Minibinder variants against a Streptomyces EVE domain-containing protein

Target, an EVE domain-containing protein from Streptomyces: MTIVQNWIYCLRPAQTLMDGELATKEWVSALSETLPDRELCLAARRYMEPGDRVWFYFATPVREIAALAEVRSAPYELPGGSGPRWKVAVALDPHATSALCDQPVPLVALANQHPQGVFRATAADLALLEAHAGLRRERAA

Starting minibinder: SEEAEAELAFMLSFAKLLAESENPESYSKTIRRFENLLKRAKRFKEENPGYAEEVEELIKEIEEKLREMKRRREEYERQQ

Modelled complex:
């Protein structure tokens, strides 16, 4: 009965994460290899749940999905007066991220040609993402 | 310049990340990444003489960490 949501998370080339880390494709790939259990703090949607997948889209000039993470926390708010800002902790999937770095999914293969922010993957995009990440070989059943 | 400072900041962050590696399965890839970073830092030094002292400290640290990582890889392989 648990439905795993699949989120596409867009990262700009010079974007720092909520914990201050630089989230370039090169840095993310190296992190997945060196410290795969290290959690990253991301801005989140309120309805993200632990176990959800986060597929990282690296924006122009890269224009590829090349990393996968798992949500490790329920969404939480930062204290303060600026209104609600949801956060989640995620950890990279090192096997899937390695496979995606070897065979990334380019923008032209995605349904959304103008990805921004954080949104759910379509069923067609998800099938492609899972194939590149080595999560599935066949879905006949 | 802003580009040079951003590049130096990235190299420092990336060196710190690589030095924190505790995954023996990735030692060889980490060593390759250190080697590439060393080349990148040496090129940066040539192209940005105003940052030569800061990047020279980084180069020496990368060389130290690279030697240490190679020793860790040898130790791990010997235990197998």
């Amino acid at each position: 009965m648990t439905i795993v949501q699949n989120w596409i998370y867009c990262l700009r080339p010079a974007q720092t994460l909520m914990d201050g880390e630089l989230a370039t494709k090169e840095w993310v790939s190296a992190l997945s290899e060196t410290l795969p259990d290290r959690e990253l703090c991301l801005a989140a949607r309120r309805y993200m749940e632990p176990g959800d997948r986060v597929w990282f889209y690296f924006a122009t000039p890269v224009r590829e999905i090349a990393a996968l993470a798992e949500v490790r926390s329920a969404p939480y708010e930062l204290p303060g007066g600026s209104g609600p800002r949801w956060k989640v902790a995620v950890a990279l999937d090192p096997h899937a991220t390695s496979a995606l770095c070897d065979q990334p999914v380019p923008l032209v293969a995605l349904a959304n040609q103008h990805p921004q922010g954080v949104f759910r993957a379509t069923a067609a995009d998800l099938a492609l993402l899972e194939a590149h990440a080595g999560l599935r070989r066949e879905r006949a059943a | 310049s802003e580009e040079a400072e951003a590049e130096l900041a990235f190299m420092l962050s990336f060196a710190k990340l690589l030095a924190e590696s505790e995954n023996p399965e990735s030692y060889s890839k980490t060593i390759r990444r250190f080697e590439n970073l060393l080349k990148r830092a040496k090129r940066f030094k040539e192209e940005n003489p105003g940052y030569a002292e800061e990047v020279e400290e980084l180069i020496k640290e990368i060389e130290e960490k690279l030697r240490e990582m190679k020793r860790r890889r040898e130790e791990y392989e010997r235990q197998q």

All structures and binding effects described here were computed, and none was measured.

1. The first variant was p.Ser26Asp + p.Arg33Ala, both in binder helix 2. Ser26 lay against target Glu33 and hydrogen-bonded to its backbone. Arg33 formed a salt bridge with that glutamate, hydrogen-bonded to target Ser29 and rested on Ala30. The variant scored far below the baseline, then the starting design, and could not be placed reliably. Asp may have repelled the glutamate while Ala left a gap, but the two effects were not separated.

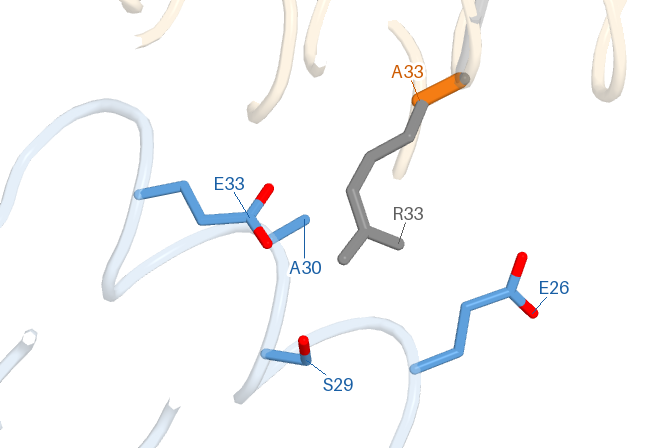
The p.Arg33Ala swap laid onto the baseline pose near target Glu26, Ser29, Ala30 and Glu33, with the old side chain gray, the new one orange and target residues blue. Only one of the repeated predictions is pictured each time, with dashes for its possible hydrogen bonds; only those that persist from model to model count as bonds in the text.

2. The swap p.Arg40His replaced a helix 2 arginine that formed a salt bridge with target Glu26. It was predicted to be strongly deleterious, and the binding mode became uncertain. Histidine is shorter and mostly uncharged at neutral pH, so it probably could not sustain the ion pair.

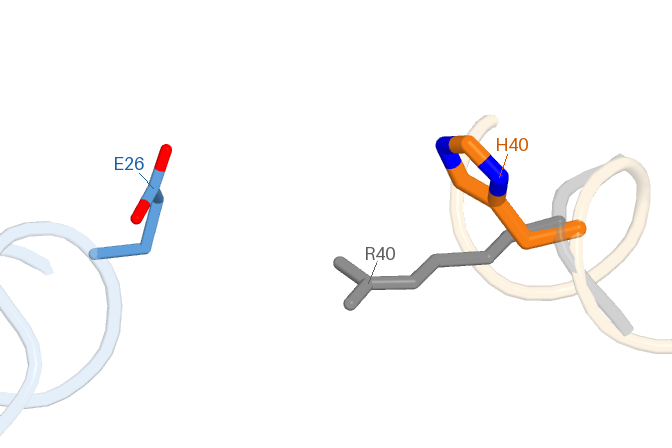
The p.Arg40His swap beside target Glu26.

3. In the loop after binder helix 1, p.Ser21Tyr changed a serine that sat against target Thr34. This variant scored far below the baseline, with no dependable docking arrangement. A large ring may not have fitted where the loop approached the target.

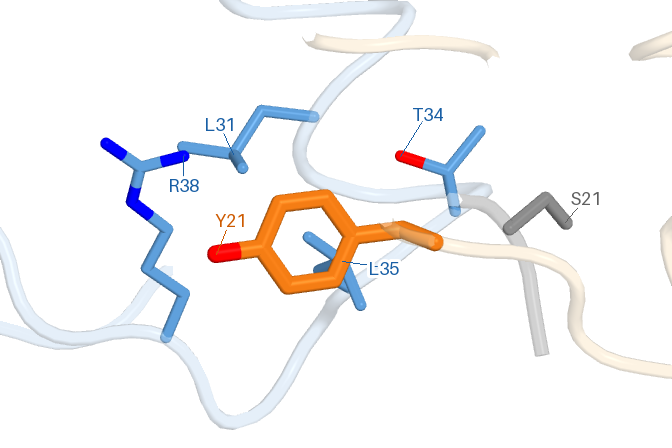
The p.Ser21Tyr swap laid onto the baseline pose near target Leu31, Thr34, Leu35 and Arg38.

4. Two helix 1 positions changed in p.Leu17Pro + p.Glu20Gly. Leu17 nestled against target Trp27, Ala30 and Leu31, while Glu20 touched target Leu35 and paired with Arg38. The combination was predicted to be highly deleterious and yielded no trustworthy complex. Proline lacks the backbone NH that a helix needs and glycine adds flexibility, so either could have weakened the helix as well as removing contacts.

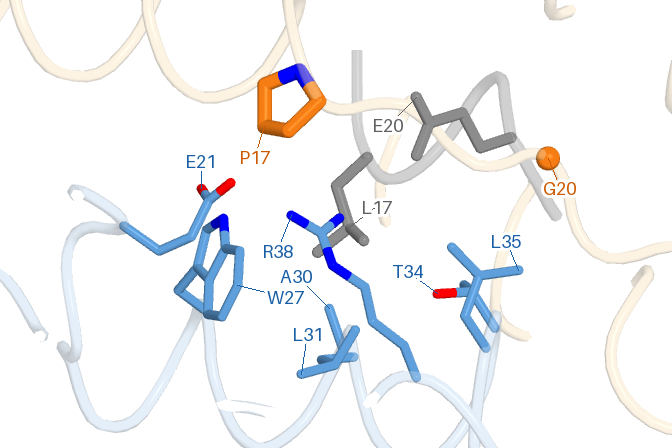
The swaps p.Leu17Pro + p.Glu20Gly laid onto the baseline pose near target Trp27, Ala30, Leu31, Leu35 and Arg38.

5. The variant p.Phe10Met + p.Glu20Met put two methionines into helix 1. Phe10 had leaned on target Thr24 and Glu26, and Glu20 on target Leu35 and Arg38. It scored below the baseline, and its position on the target was unresolved. Trading a rigid ring for a flexible chain may have loosened the packing, although neither swap was tested alone.

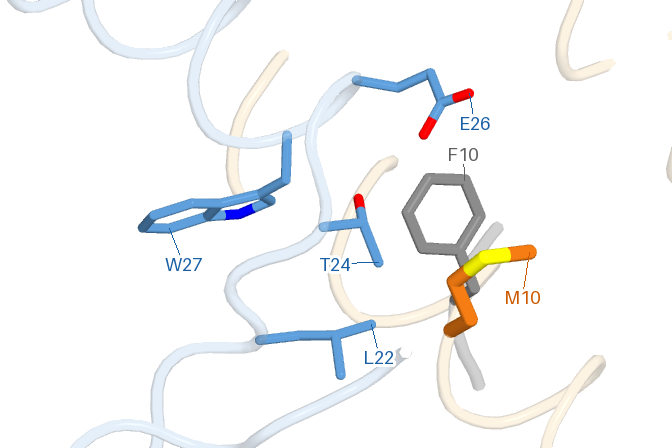
The p.Phe10Met swap near target Leu22, Thr24, Glu26 and Trp27.

6. On its own, p.Arg33His changed the binder arginine that reached target Ser29, Ala30 and Glu33. The prediction was deleterious, and no clear pose emerged. The compact imidazole may have been too short to keep the hydrogen bond to Ser29 or cover the same surface.

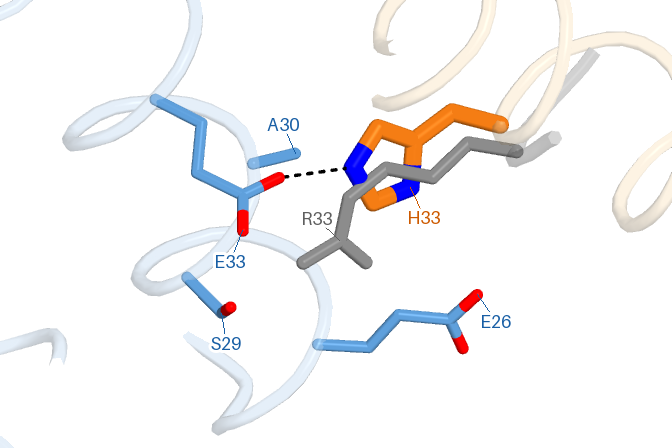
The p.Arg33His swap near target Glu26, Ser29, Ala30 and Glu33.

7. Next, p.Leu17Ile + p.Arg33His combined that swap with a change to the binder leucine lying on target Trp27, Ala30 and Leu31. The pair scored far below the baseline and was not docked convincingly. The drop exceeded that for His33 alone, suggesting a further cost from Ile17. Isoleucine is as hydrophobic as leucine, but it branches nearer the backbone, which could spoil both the fit and the helix.

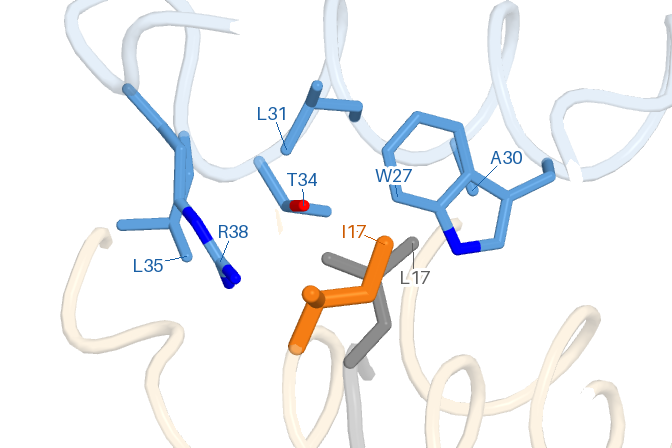
The p.Leu17Ile swap near target Trp27, Ala30, Leu31 and Leu35.

8. The swap p.Asn23Tyr altered a binder loop residue that hydrogen-bonded to the backbone of target Glu33. It scored below the baseline, leaving the binding geometry in doubt. Tyrosine carries its polar group much farther out than asparagine and probably could not reproduce that short link.

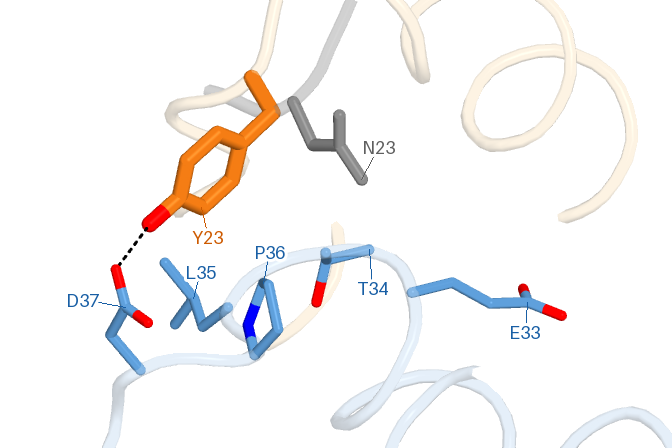
The p.Asn23Tyr swap near target Glu33, Thr34, Leu35, Pro36 and Asp37.

9. In binder helix 2, p.Thr30Phe replaced a threonine that only grazed target Thr34. The swap was predicted to be beneficial, and the variant became the baseline. Phe30 spread across target Ala30, Glu33 and Thr34, apparently filling space that threonine had left open over the small alanine. Elsewhere, binder Phe10 lost its contact with target Glu26, Phe14 with Ala30, and Ser21 most of its contact with Thr34.

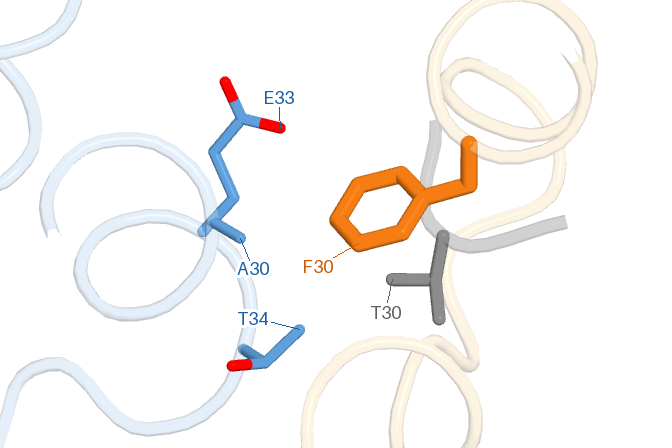
The p.Thr30Phe swap near target Ala30, Glu33 and Thr34.

10. With Phe30 in place, p.Lys29Met changed a helix 2 lysine that ran alongside target Glu33 and formed a salt bridge with it. The result scored far below the baseline, without a credible bound arrangement. Methionine keeps much of lysine's length but has no charge, which pointed to the ion pair as the important feature.

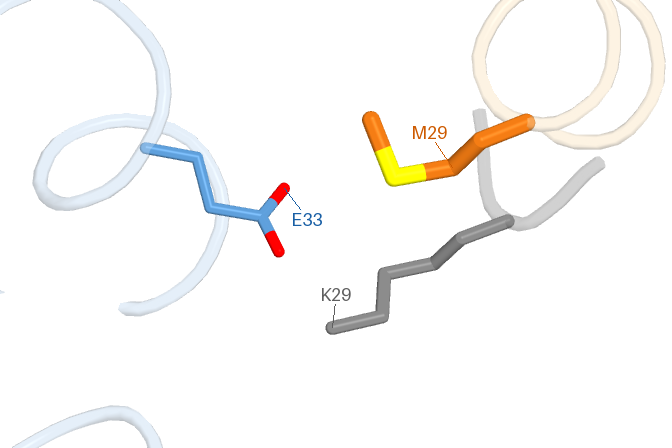
The p.Lys29Met swap beside target Glu33.

11. The swap p.Ser21Asn returned to the binder loop serine, by now only brushing target Thr34. A strongly deleterious effect was predicted, and the complex was poorly defined. So faint a contact did not explain the drop. Like tyrosine, asparagine extends farther than serine and may have crowded or reshaped the loop.

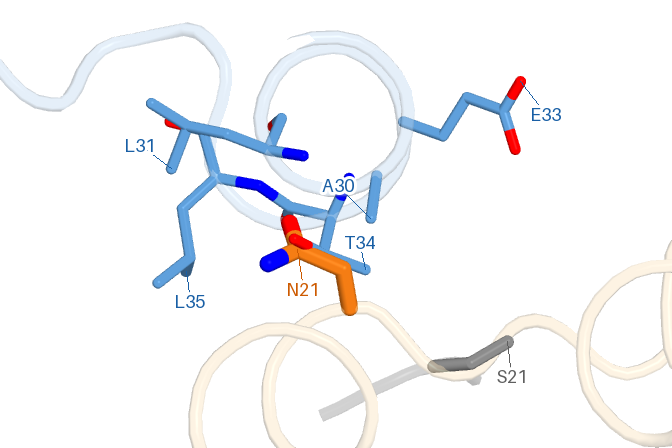
The p.Ser21Asn swap laid onto the baseline pose near target Ala30, Leu31, Glu33, Thr34 and Leu35.

12. The variant p.Arg33Tyr revisited the binder arginine that hydrogen-bonded to target Ser29, covered Ala30 and paired with Glu33. It scored far above the baseline and was carried forward together with Phe30. Tyr33 gave up the salt bridge but kept a hydrogen bond to Ser29 and lay against target Glu26, Ser29 and Ala30. A broad ring with a polar tip probably supplied coverage and reach that alanine and histidine lacked, though those were tested without Phe30. Binder Ser26 gained a hydrogen bond to target Glu33, Leu17 exchanged target Trp27 for Thr34 and Leu35, and Phe30 lost its contact with Thr34.

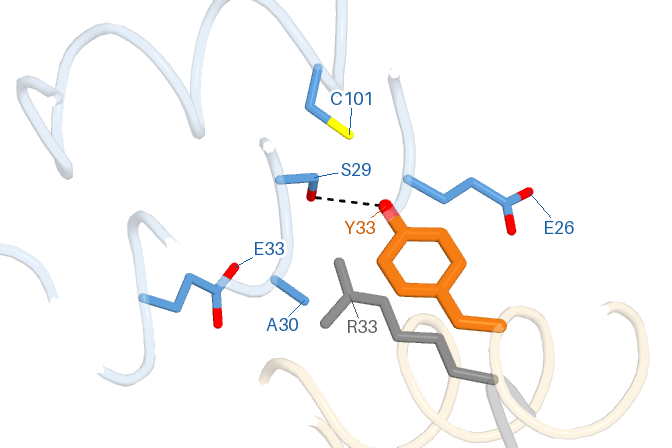
The p.Arg33Tyr swap near target Glu26, Ser29, Ala30 and Glu33.

13. One swap fell in each interface helix in p.Phe10Glu + p.Asn36Asp. In the baseline, Phe10 contacted target Leu22, Thr24 and Trp27, and Asn36 hydrogen-bonded to target Glu26. Together they were predicted to be strongly deleterious. Glu10 kept only Leu22, and Asp36 made no lasting contact. A charge likely suited the largely nonpolar patch poorly, and aspartate offered Glu26 a like charge in place of a hydrogen-bond donor. The share of each swap remained unknown.

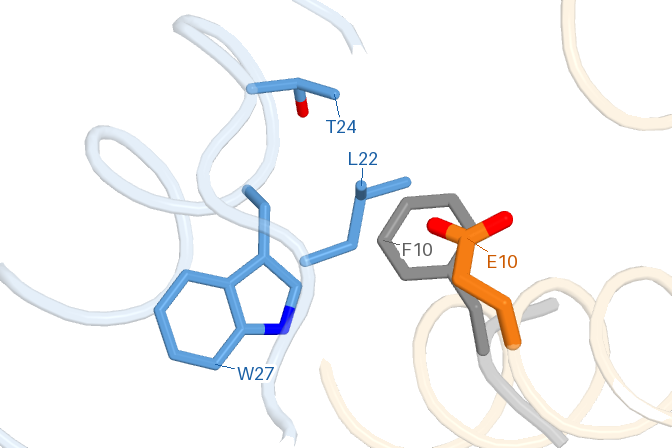
The p.Phe10Glu swap near target Leu22, Thr24 and Trp27.

14. Early in binder helix 1, p.Glu7Phe replaced a glutamate with no persistent target contact. The variant scored far below the baseline and had no reliable placement. Interface contacts offered no explanation, although an exposed ring or the lost charge might have affected the binder itself.

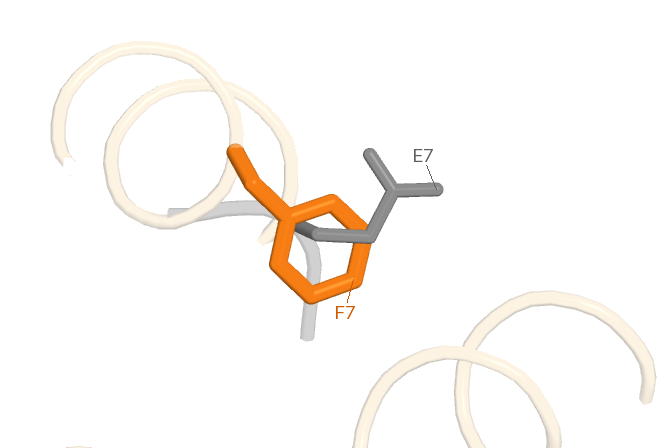
The p.Glu7Phe swap, with no target residue close enough to be drawn.

15. The variant p.Phe10Val + p.Phe14Leu changed both helix 1 rings. Phe10 covered target Leu22, Thr24 and Trp27, and Phe14 covered target Glu26 and Trp27. The predicted effect was severely deleterious, with the docking left unsettled. The smaller aliphatic side chains probably could not match the rings' packing around Trp27, but the loss could not be assigned to either one.

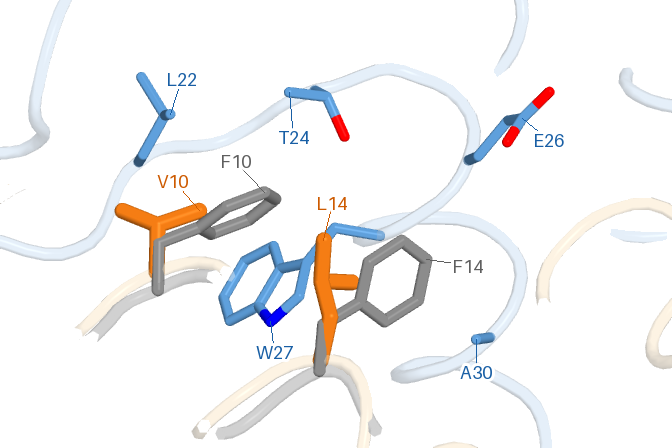
The swaps p.Phe10Val + p.Phe14Leu laid onto the baseline pose near target Leu22, Thr24, Glu26, Trp27 and Ala30.

16. The swap p.Phe14Tyr added a hydroxyl to the binder ring resting on target Glu26 and Trp27. It scored far below the baseline, and no well-supported pose was found. The site may have had neither room nor a hydrogen-bond partner for the extra group.

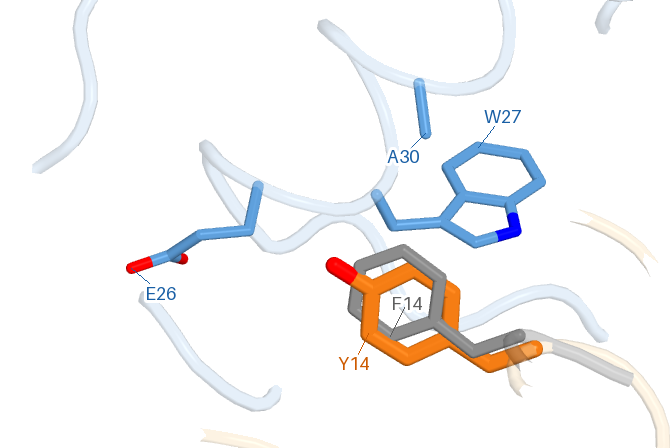
The p.Phe14Tyr swap near target Glu26, Trp27 and Ala30.

17. At the end of binder helix 1 and the start of the loop, p.Glu20Met + p.Ser21Val replaced two residues that each only skimmed target Thr34. The pair was predicted to be beneficial and became the baseline. Met20 settled against target Thr34 and Leu35, while Val21 remained marginal. Binder Phe30 regained target Thr34, Leu17 lost it, and Phe10 lost Thr24. Nonpolar packing by Met20 was a plausible reason, but it was never isolated, and in variant 5 it had accompanied Met10 in a design that scored lower.

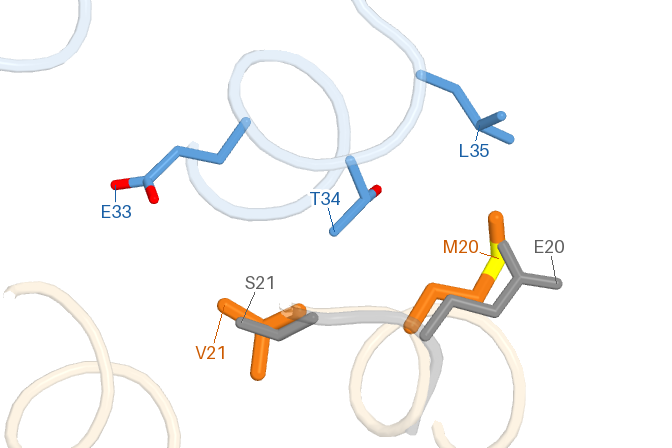
The swaps p.Glu20Met + p.Ser21Val near target Glu33, Thr34 and Leu35.

The best design overall was variant 17, carrying p.Glu20Met + p.Ser21Val + p.Thr30Phe + p.Arg33Tyr. It scored far above the starting design, and its interface was predicted with confidence.

Final minibinder: SEEAEAELAFMLSFAKLLAMVENPESYSKFIRYFENLLKRAKRFKEENPGYAEEVEELIKEIEEKLREMKRRREEYERQQ

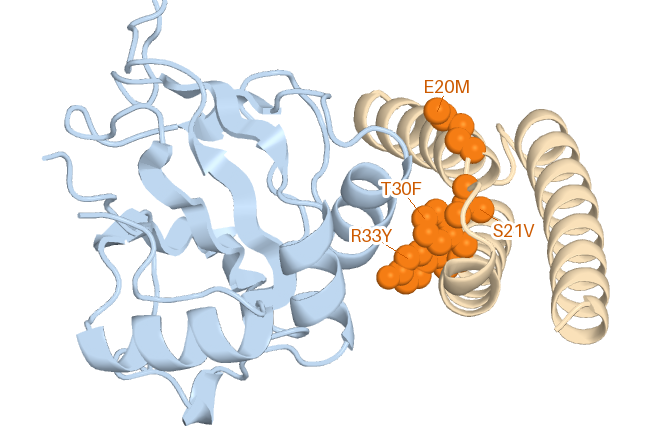
The whole final complex, with the target pale blue, the binder pale orange and side chains that differ from the start shown as orange spheres.

The predictions favored nonpolar cover along the target's surface from Leu22 to Leu35. Binder helix 1 provided it through Phe10 on target Leu22 and Trp27, Phe14 on Glu26 and Trp27, Leu17 on Trp27, Ala30, Leu31 and Leu35, and Met20 on Thr34 and Leu35. Helix 2 did best with two aromatic rings: Phe30 over target Ala30, Glu33 and Thr34, and Tyr33 against Glu26 and hydrogen-bonded to Ser29. The target's glutamates favored positive charges or hydrogen-bond donors, with binder Lys29 and Ser26 at Glu33 and binder Asn36 at Glu26. Binder Arg40 also appeared worth keeping, although its salt bridge was not among the final contacts.

On the binder, the predictions argued against a hydroxyl on Phe14, histidine at 33 or 40, loss of the charge at 29, phenylalanine at 7, tyrosine at 23, and side chains that extend beyond serine or valine at 21. Evidence from paired swaps was less certain, but it disfavored nonaromatic residues at 10 and 14, proline or isoleucine at 17, and acidic residues at 26 or 36 facing the target's glutamates.